# A helical minibinder against a maleylpyruvate isomerase domain protein

The surface covered by the binder is a largely helical face of an actinomycete protein, annotated as containing a mycothiol-dependent maleylpyruvate isomerase metal-binding domain. Small and nonpolar side chains lie there among charged ones.

Target sequence: MSEVGARAWFELASTGVLAVADAISSEQLDRPGLGEWDVRSLLGHTSRAFVTLVDYVGREPGPDVELVGTAGYYAAARALPSGDAAVAERGRAAGRALGDDPWSAVHAAADRALRVVHESADGTPAVTPFGTLVLADYLPTRALELTVHGLDLARATGQEPPAELVEACVPAVALCARISPGQAPQVLLALTGRTVLAPGFSLL

Starting binder, 72 residues: MSVYERILRRAAELVRAYGAPKSLFDVKERLAREFADAGLKLRQLYMAVYLAIYEFRGEEPPPGFFERLRSA

Predicted starting complex, target first:
């Protein structure tokens, strides 16, 4: 059984997010989305997965820390946490940045990101605020954001998740386990019906 | 045949040939070239692709999706 590669996963997640986004009506944009975010803010935050990919991939590496794989990215991100209020404001700002036609803005962002992925080799540097890693290791982080927030958008707008997002959940679950392997036994026992996970449990 | 019917028919052919969704970008690029003079927006090109994906899978798209393609 072959595993879904990062490029195929990113394409699945992108397809699903775009399909969900295009089913969102104007009236839904101001409704509750996730936590303190309305649907517009959640959509804006989700689109940052495309924007950061375009911004970071292909930059010249500096003296910054080289990250060890995808797990290294998340380890570095955990070491530099943001406060809840700062995260909330960044999402609202991202929502406002979509402008008067958020659907076209999201499609444009996705198109630019998909072009970068199509045209860049696996070894292309991604120079992120947390450090530098290759595209092959960075791309799963963007696919995970799209997958999880694609589901959040579908829930907030009363949509069934598209088949692409459902399929994208498989590599997403696998990555979450790889990020926090010490918690993998606990997760596996819960997934096999032996135990339950506490409310708010997260591998991220 | 309207431009919308033509792009949807063509998207369906390409999705069958390429195997969606692993080819979302490639199908969209092909449609963009073939329909360059039709005045279609980027969103319309992508919507045609995932309407074709829904058809390929035998699934119904979200309500109103075809109408939004025409009005996007």
């Amino acid at each position: 059984m072959s595993e879904v590669g990062a490029r195929a996963w990113f394409e699945l997640a992108s397809t699903g997010v775009l399909a969900v986004a295009d089913a969102i009506s104007s009236e839904q944009l101001d409704r509750p989305g996730l936590g303190e975010w309305d649907v517009r803010s959640l959509l804006g935050h989700t689109s940052r997965a495309f924007v950061t990919l375009v911004d970071y991939v292909g930059r010249e590496p500096g003296p910054d820390v080289e990250l060890v794989g995808t797990a290294g990215y998340y380890a570095a991100a955990r070491a530099l946490p943001s406060g809840d209020a700062a995260v909330a404001e960044r999402g609202r700002a991202a929502g406002r940045a979509l402008g008067d036609d958020p659907w076209s803005a999201v499609h444009a962002a996705a198109d630019r990101a998909l072009r970068v992925v199509h045209e860049s080799a696996d070894g292309t540097p991604a120079v992120t605020p947390f450090g530098t890693l290759v595209l092959a290791d960075y791309l799963p982080t963007r696919a995970l954001e799209l997958t999880v927030h694609g589901l959040d958008l579908a829930r907030a707008t009363g949509q069934e998740p598209p088949a692409e997002l459902v399929e994208a959940c498989v590599p997403a679950v696998a990555l979450c386990a790889r990020i926090s392997p010490g918690q993998a036994p606990q997760v596996l026992l819960a997934l096999t019906g032996r135990t339950v996970l506490a409310p708010g449990f997260s591998l991220l | 045949m309207s431009v919308y019917e033509r792009i949807l028919r063509r998207a369906a052919e390409l999705v069958r040939a390429y195997g969606a969704p692993k080819s979302l970008f490639d199908v969209k690029e092909r449609l963009a070239r073939e329909f360059a003079d039709a005045g279609l927006k980027l969103r319309q090109l992508y919507m045609a692709v995932y309407l074709a994906i829904y058809e390929f899978r035998g699934e119904e798209p979200p309500p109103g999706f075809f109408e939004r393609l025409r009005s996007a």

All structures and changes in binding described here are computed, not measured. Each candidate carries substitutions in the reference, the best binder so far, and is compared with it.

## Arg43 to Gly and Phe65 to Tyr

In this variant, predicted recognition is far poorer than in the reference. Arg43, in helix 3, forms a salt bridge with target Asp22 and rests against target Trp103 and His107. Phe65, in helix 4, covers target Ala19, Asp22 and Ala23. No reliable pose emerges. Glycine gives up the charge pairing and can weaken a helix, but either substitution may be responsible.

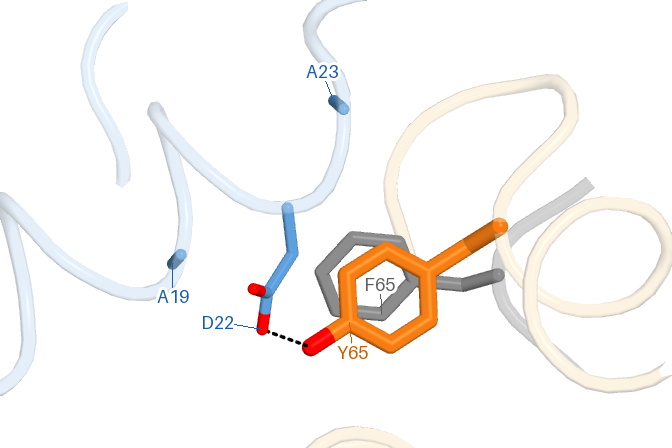
Phe65 to Tyr near target Ala19, Asp22 and Ala23, with the old side chain gray, the new one orange and target residues blue. The close-ups each come from a single predicted structure, whose polar contacts are dashed; a bond that most other predictions lack is treated as absent in the text.

## Lys22 to Gly

Scored against the target, this candidate shows a large loss in predicted affinity. Lys22, in a binder loop, only grazes target Ala8 and Glu11, yet the variant cannot be placed with confidence. Such faint contacts do not explain the loss; glycine may loosen the loop.

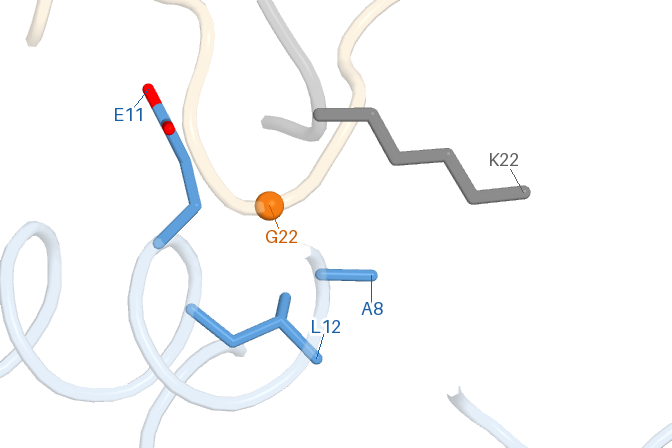
Lys22 to Gly, overlaid on the reference pose near target Ala8, Glu11 and Leu12.

## Phe65 to Leu

With leucine alone, modelled binding improves. The smaller side chain keeps contact with target Asp22 and Ala23 but leaves Ala19, while binder Leu24 gains target Ser14. Binder Pro21 and Tyr50 lose target Glu164 and His107, respectively. Less bulk may let the binder settle differently. Leu65 enters the reference.

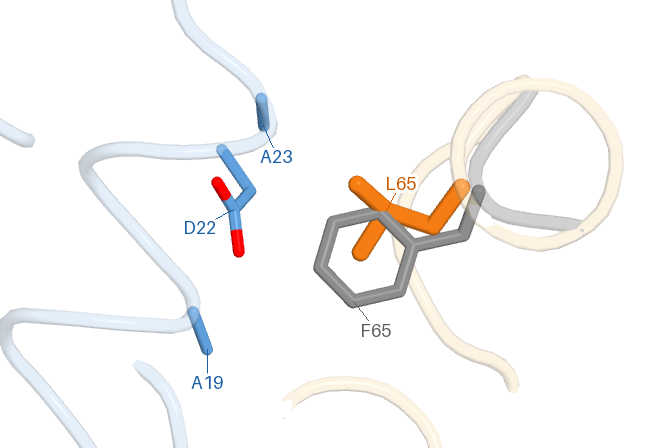
Phe65 to Leu beside target Ala19, Asp22 and Ala23.

## Arg43 to Pro and Tyr46 to Pro

This candidate looks, by prediction, like a far worse binder. Besides Arg43, it removes Tyr46, which lies against target Leu18 and Leu114 and hydrogen-bonds to target Asp111. No credible complex forms. Proline lacks a backbone amide hydrogen, so these substitutions probably disrupt helix 3 as well.

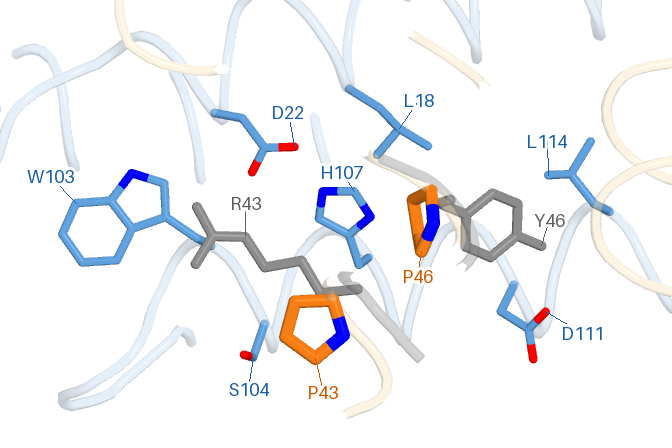
Arg43 to Pro and Tyr46 to Pro, overlaid on the reference pose near target Leu18, Asp22, His107 and Asp111.

## Lys22 to Tyr and Tyr50 to Trp

The variant is expected to bind less strongly. Position 22 trades contact with target Ala8 for a hydrogen bond to target Glu164, against which binder Arg57 no longer rests. In helix 3, Trp50 covers target Leu18, Ala19 and Asp22 as tyrosine does, but lacks its hydrogen bond to Asp22. The two effects cannot be separated.

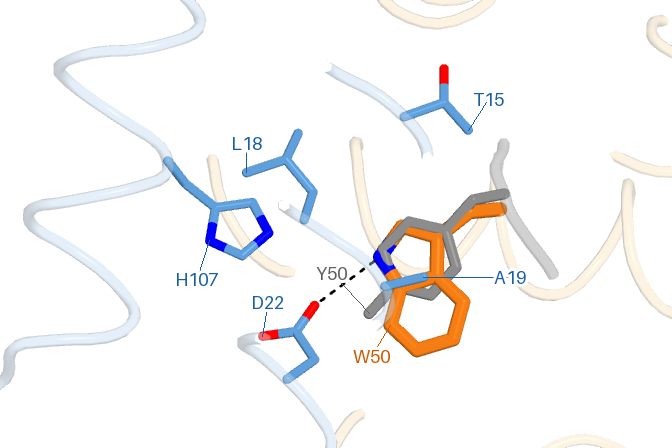
Tyr50 to Trp over target Leu18, Ala19 and Asp22.

## Leu42 to Phe and Glu59 to Asp

Here, computed recognition is much poorer. Leu42, in helix 3, fits against target Ala108 and Asp111, while Glu59, in a loop, just brushes target Ala163. The candidate finds no dependable pose. An aromatic ring may crowd the leucine site, though the shorter acid could also contribute.

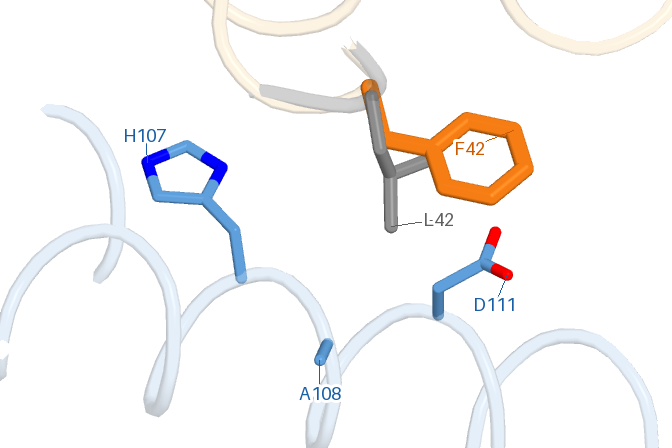
Leu42 to Phe, overlaid on the reference pose near target His107, Ala108 and Asp111.

## Arg43 to Trp and Tyr50 to Phe

This pair brings a large loss in modelled affinity. The binder adopts a different pose, with Trp43 against target Thr15, Leu18 and Ala19, and Phe50 against target Glu11, Thr15 and Leu114. Both original polar bonds to target Asp22 are gone, suggesting that they help hold helix 3 in register.

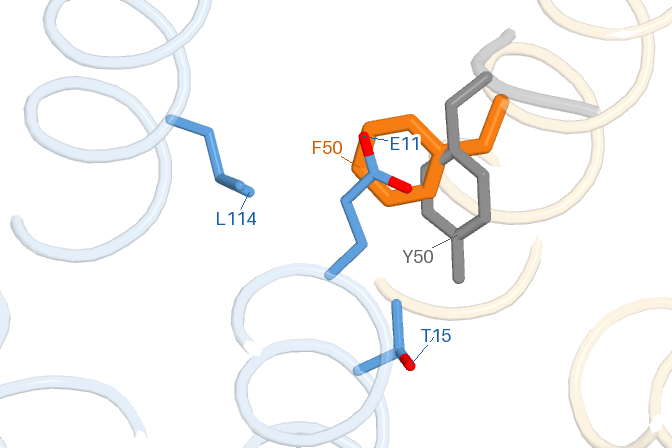
Tyr50 to Phe near target Glu11, Thr15 and Leu114, with the old binder overlaid on the new pose.

## Tyr50 to Trp and Glu59 to Arg

For this variant, predicted binding improves. Trp50 covers target Leu18, Ala19 and Asp22, and this time keeps the hydrogen bond to Asp22, presumably through its indole NH. Arg59 skims target Glu160 through Ala163, and its positive charge may suit this acidic neighborhood better than glutamate. Neither substitution is isolated, and both are carried forward.

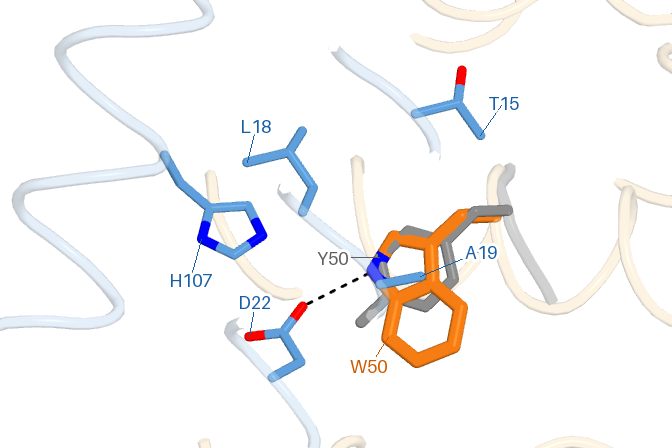
Tyr50 to Trp beside target Thr15, Leu18, Ala19, Asp22 and His107.

## Lys22 to Tyr

In the model, this candidate looks like neither a better nor a worse binder. Lysine's faint touch on target Glu11 disappears, and tyrosine finds no lasting partner. The lysine contact thus seems dispensable in this background, although the reference stays unchanged.

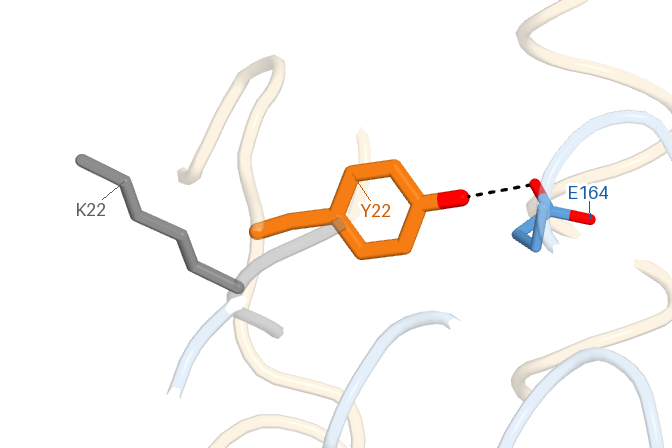
Lys22 to Tyr near target Glu164.

## Phe66 to Tyr

The variant is predicted to bind far less strongly. Neither ring at this helix 4 position makes steady contact with the target, so the effect is presumably indirect. Binder Leu24, Leu42 and Tyr46 lose target Ser14, Ala108 and Leu18, respectively, while other contacts form, including binder Trp50 with target Thr15. These shifts do not readily explain so large a loss.

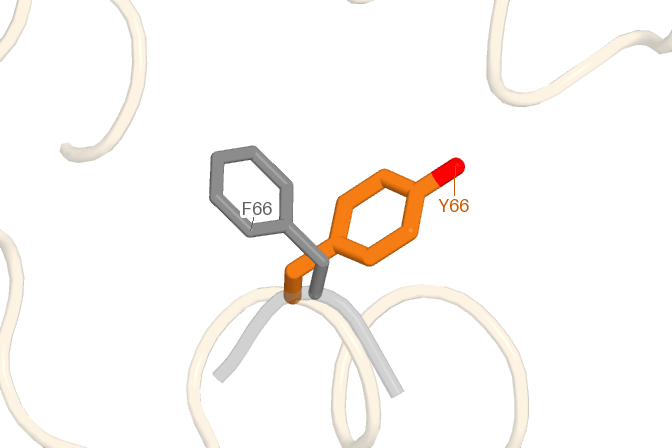
Phe66 to Tyr, with the old binder overlaid on the new pose and no target residue close enough to draw.

## Tyr18 to Phe and Arg59 to Glu

Modelled recognition is far poorer than in the reference. Tyr18, in binder helix 1, has no steady target contact, and Arg59 only skims target Glu160 through Ala163. The pose becomes uncertain. Glutamate served in earlier references, so charge reversal is an incomplete explanation; the tyrosine hydroxyl may matter within the binder.

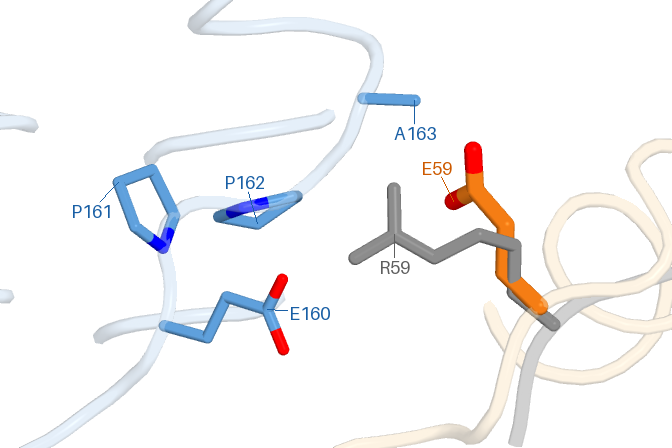
Arg59 to Glu, overlaid on the reference pose near target Glu160, Pro161, Pro162 and Ala163.

## Leu24 to Phe and Arg43 to Gln

This candidate shows a large loss in computed affinity. In helix 2, Phe24 touches target Glu11 and Thr15, but loses leucine's contact with Ser14 and the backbone hydrogen bond to Glu11. Gln43 still meets target Trp103 and His107, but offers target Asp22 a neutral hydrogen bond in place of a salt bridge. Binder Trp50 also loses its bond to Asp22. Weaker anchoring at either site could be the cause.

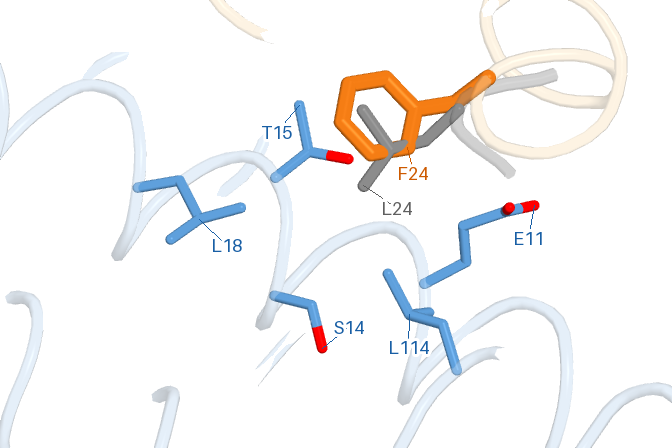
Leu24 to Phe beside target Glu11, Ser14 and Thr15.

## Arg57 to Lys and Leu65 to Ile

With this pair, predicted binding deteriorates sharply. Arg57, in helix 3, bridges target Glu164 and Glu167, and Leu65 touches target Asp22 and Ala23. No trustworthy pose remains. Lysine may span the acids less well than a broad guanidinium group, and β-branched isoleucine may suit helix 4 less well.

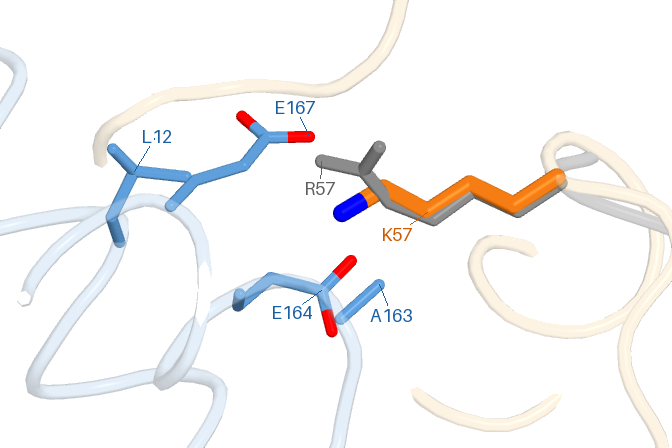
Arg57 to Lys, overlaid on the reference pose near target Ala163, Glu164 and Glu167.

## Leu65 to Gln and Phe66 to Tyr

This variant looks like a better binder in the prediction. Gln65 keeps only the contact with target Ala23, Tyr66 makes no steady contact, and binder Leu24 gains target Leu114. Since Tyr66 alone fares much worse, glutamine evidently makes the difference beside it, for reasons the contacts leave unclear. Both substitutions join the reference.

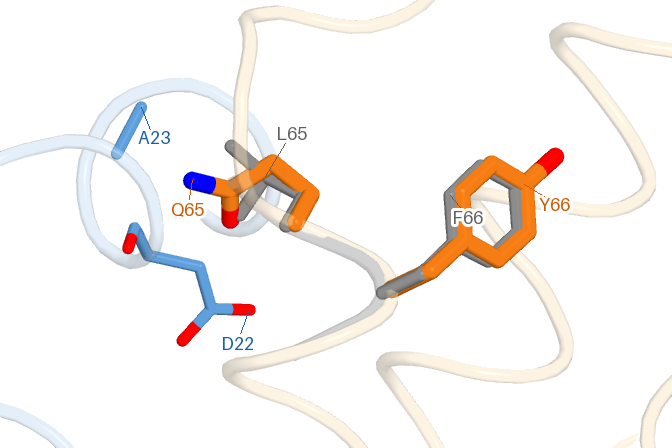
Leu65 to Gln and Phe66 to Tyr near target Asp22 and Ala23.

## Ile53 to Phe

The candidate is expected to bind much less strongly. Ile53, in helix 3, lightly touches target Thr15 and Glu164, and its replacement leaves no well-defined complex. The site may lack room for a rigid ring.

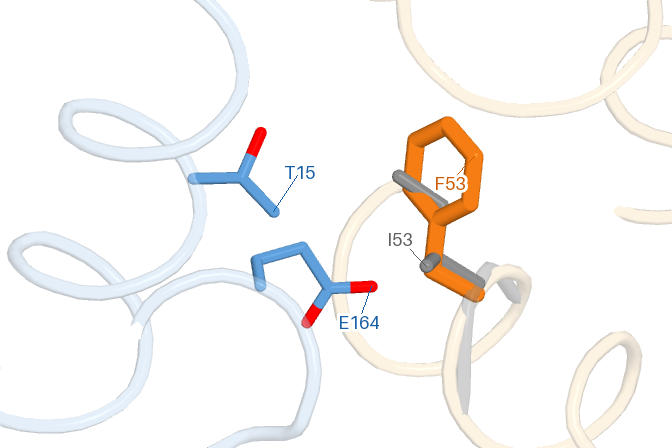
Ile53 to Phe, overlaid on the reference pose near target Thr15 and Glu164.

## Lys28 to Arg and Tyr46 to Trp

Predicted recognition is far poorer in this variant. Arg28, in helix 2, retains the salt bridge to target Asp111 and remains near the like-charged target Arg115. Trp46 keeps tyrosine's contacts and adds target Thr15. Binder Gln65 and Arg68 gain polar bonds to target Asp22, but binder Leu24 loses target Ser14 and Leu114. The added bulk may displace helix 2, outweighing the new contacts.

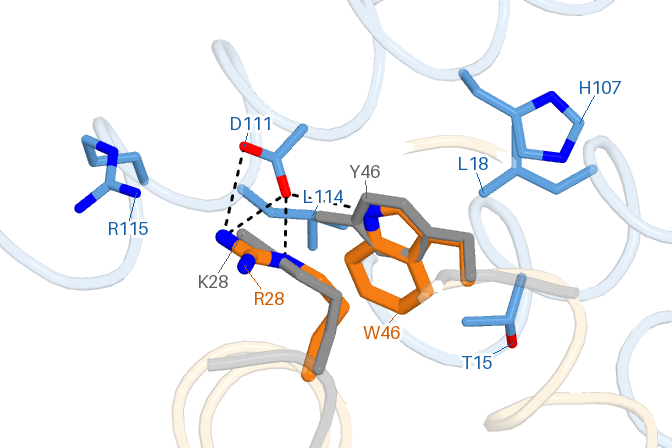
Lys28 to Arg and Tyr46 to Trp among target Thr15, Leu18, Asp111, Leu114 and Arg115.

## What the target asks of a binder

The best design carries Trp50, Arg59, Gln65 and Tyr66. It has a confidently modelled interface and is predicted to bind far better than the starting binder.

Final sequence: MSVYERILRRAAELVRAYGAPKSLFDVKERLAREFADAGLKLRQLYMAVWLAIYEFRGREPPPGQYERLRSA

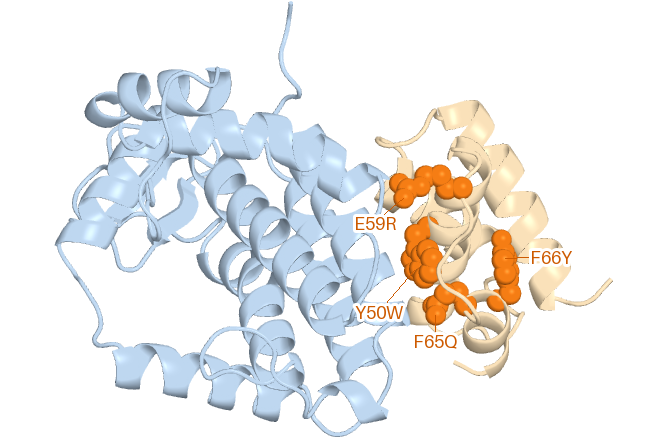
The final complex, with the target pale blue, the binder pale orange and side chains that differ from the start as orange spheres.

The predictions favor a helix 3 that meets the target's acids with matching partners: Arg43 and a hydrogen-bonding aromatic at position 50 for Asp22, Tyr46 for Asp111, and Arg57 for Glu164 and Glu167. In helix 2, binder Leu24 and Phe25 hydrogen-bond through their backbone to target Glu11 and lie against target Leu114, while binder Lys28 and Glu29 pair with target Asp111 and Arg115. Near target Ala23, the favored choices are leucine at binder position 65, or glutamine together with Tyr66.

The predictions disfavor glycine at binder position 22, phenylalanine at 53, and Tyr66 beside Leu65. On the less certain evidence of paired substitutions, they also argue against replacing Arg43 or Arg57, putting proline in helix 3, and adding bulk at binder positions 24, 42 or 46.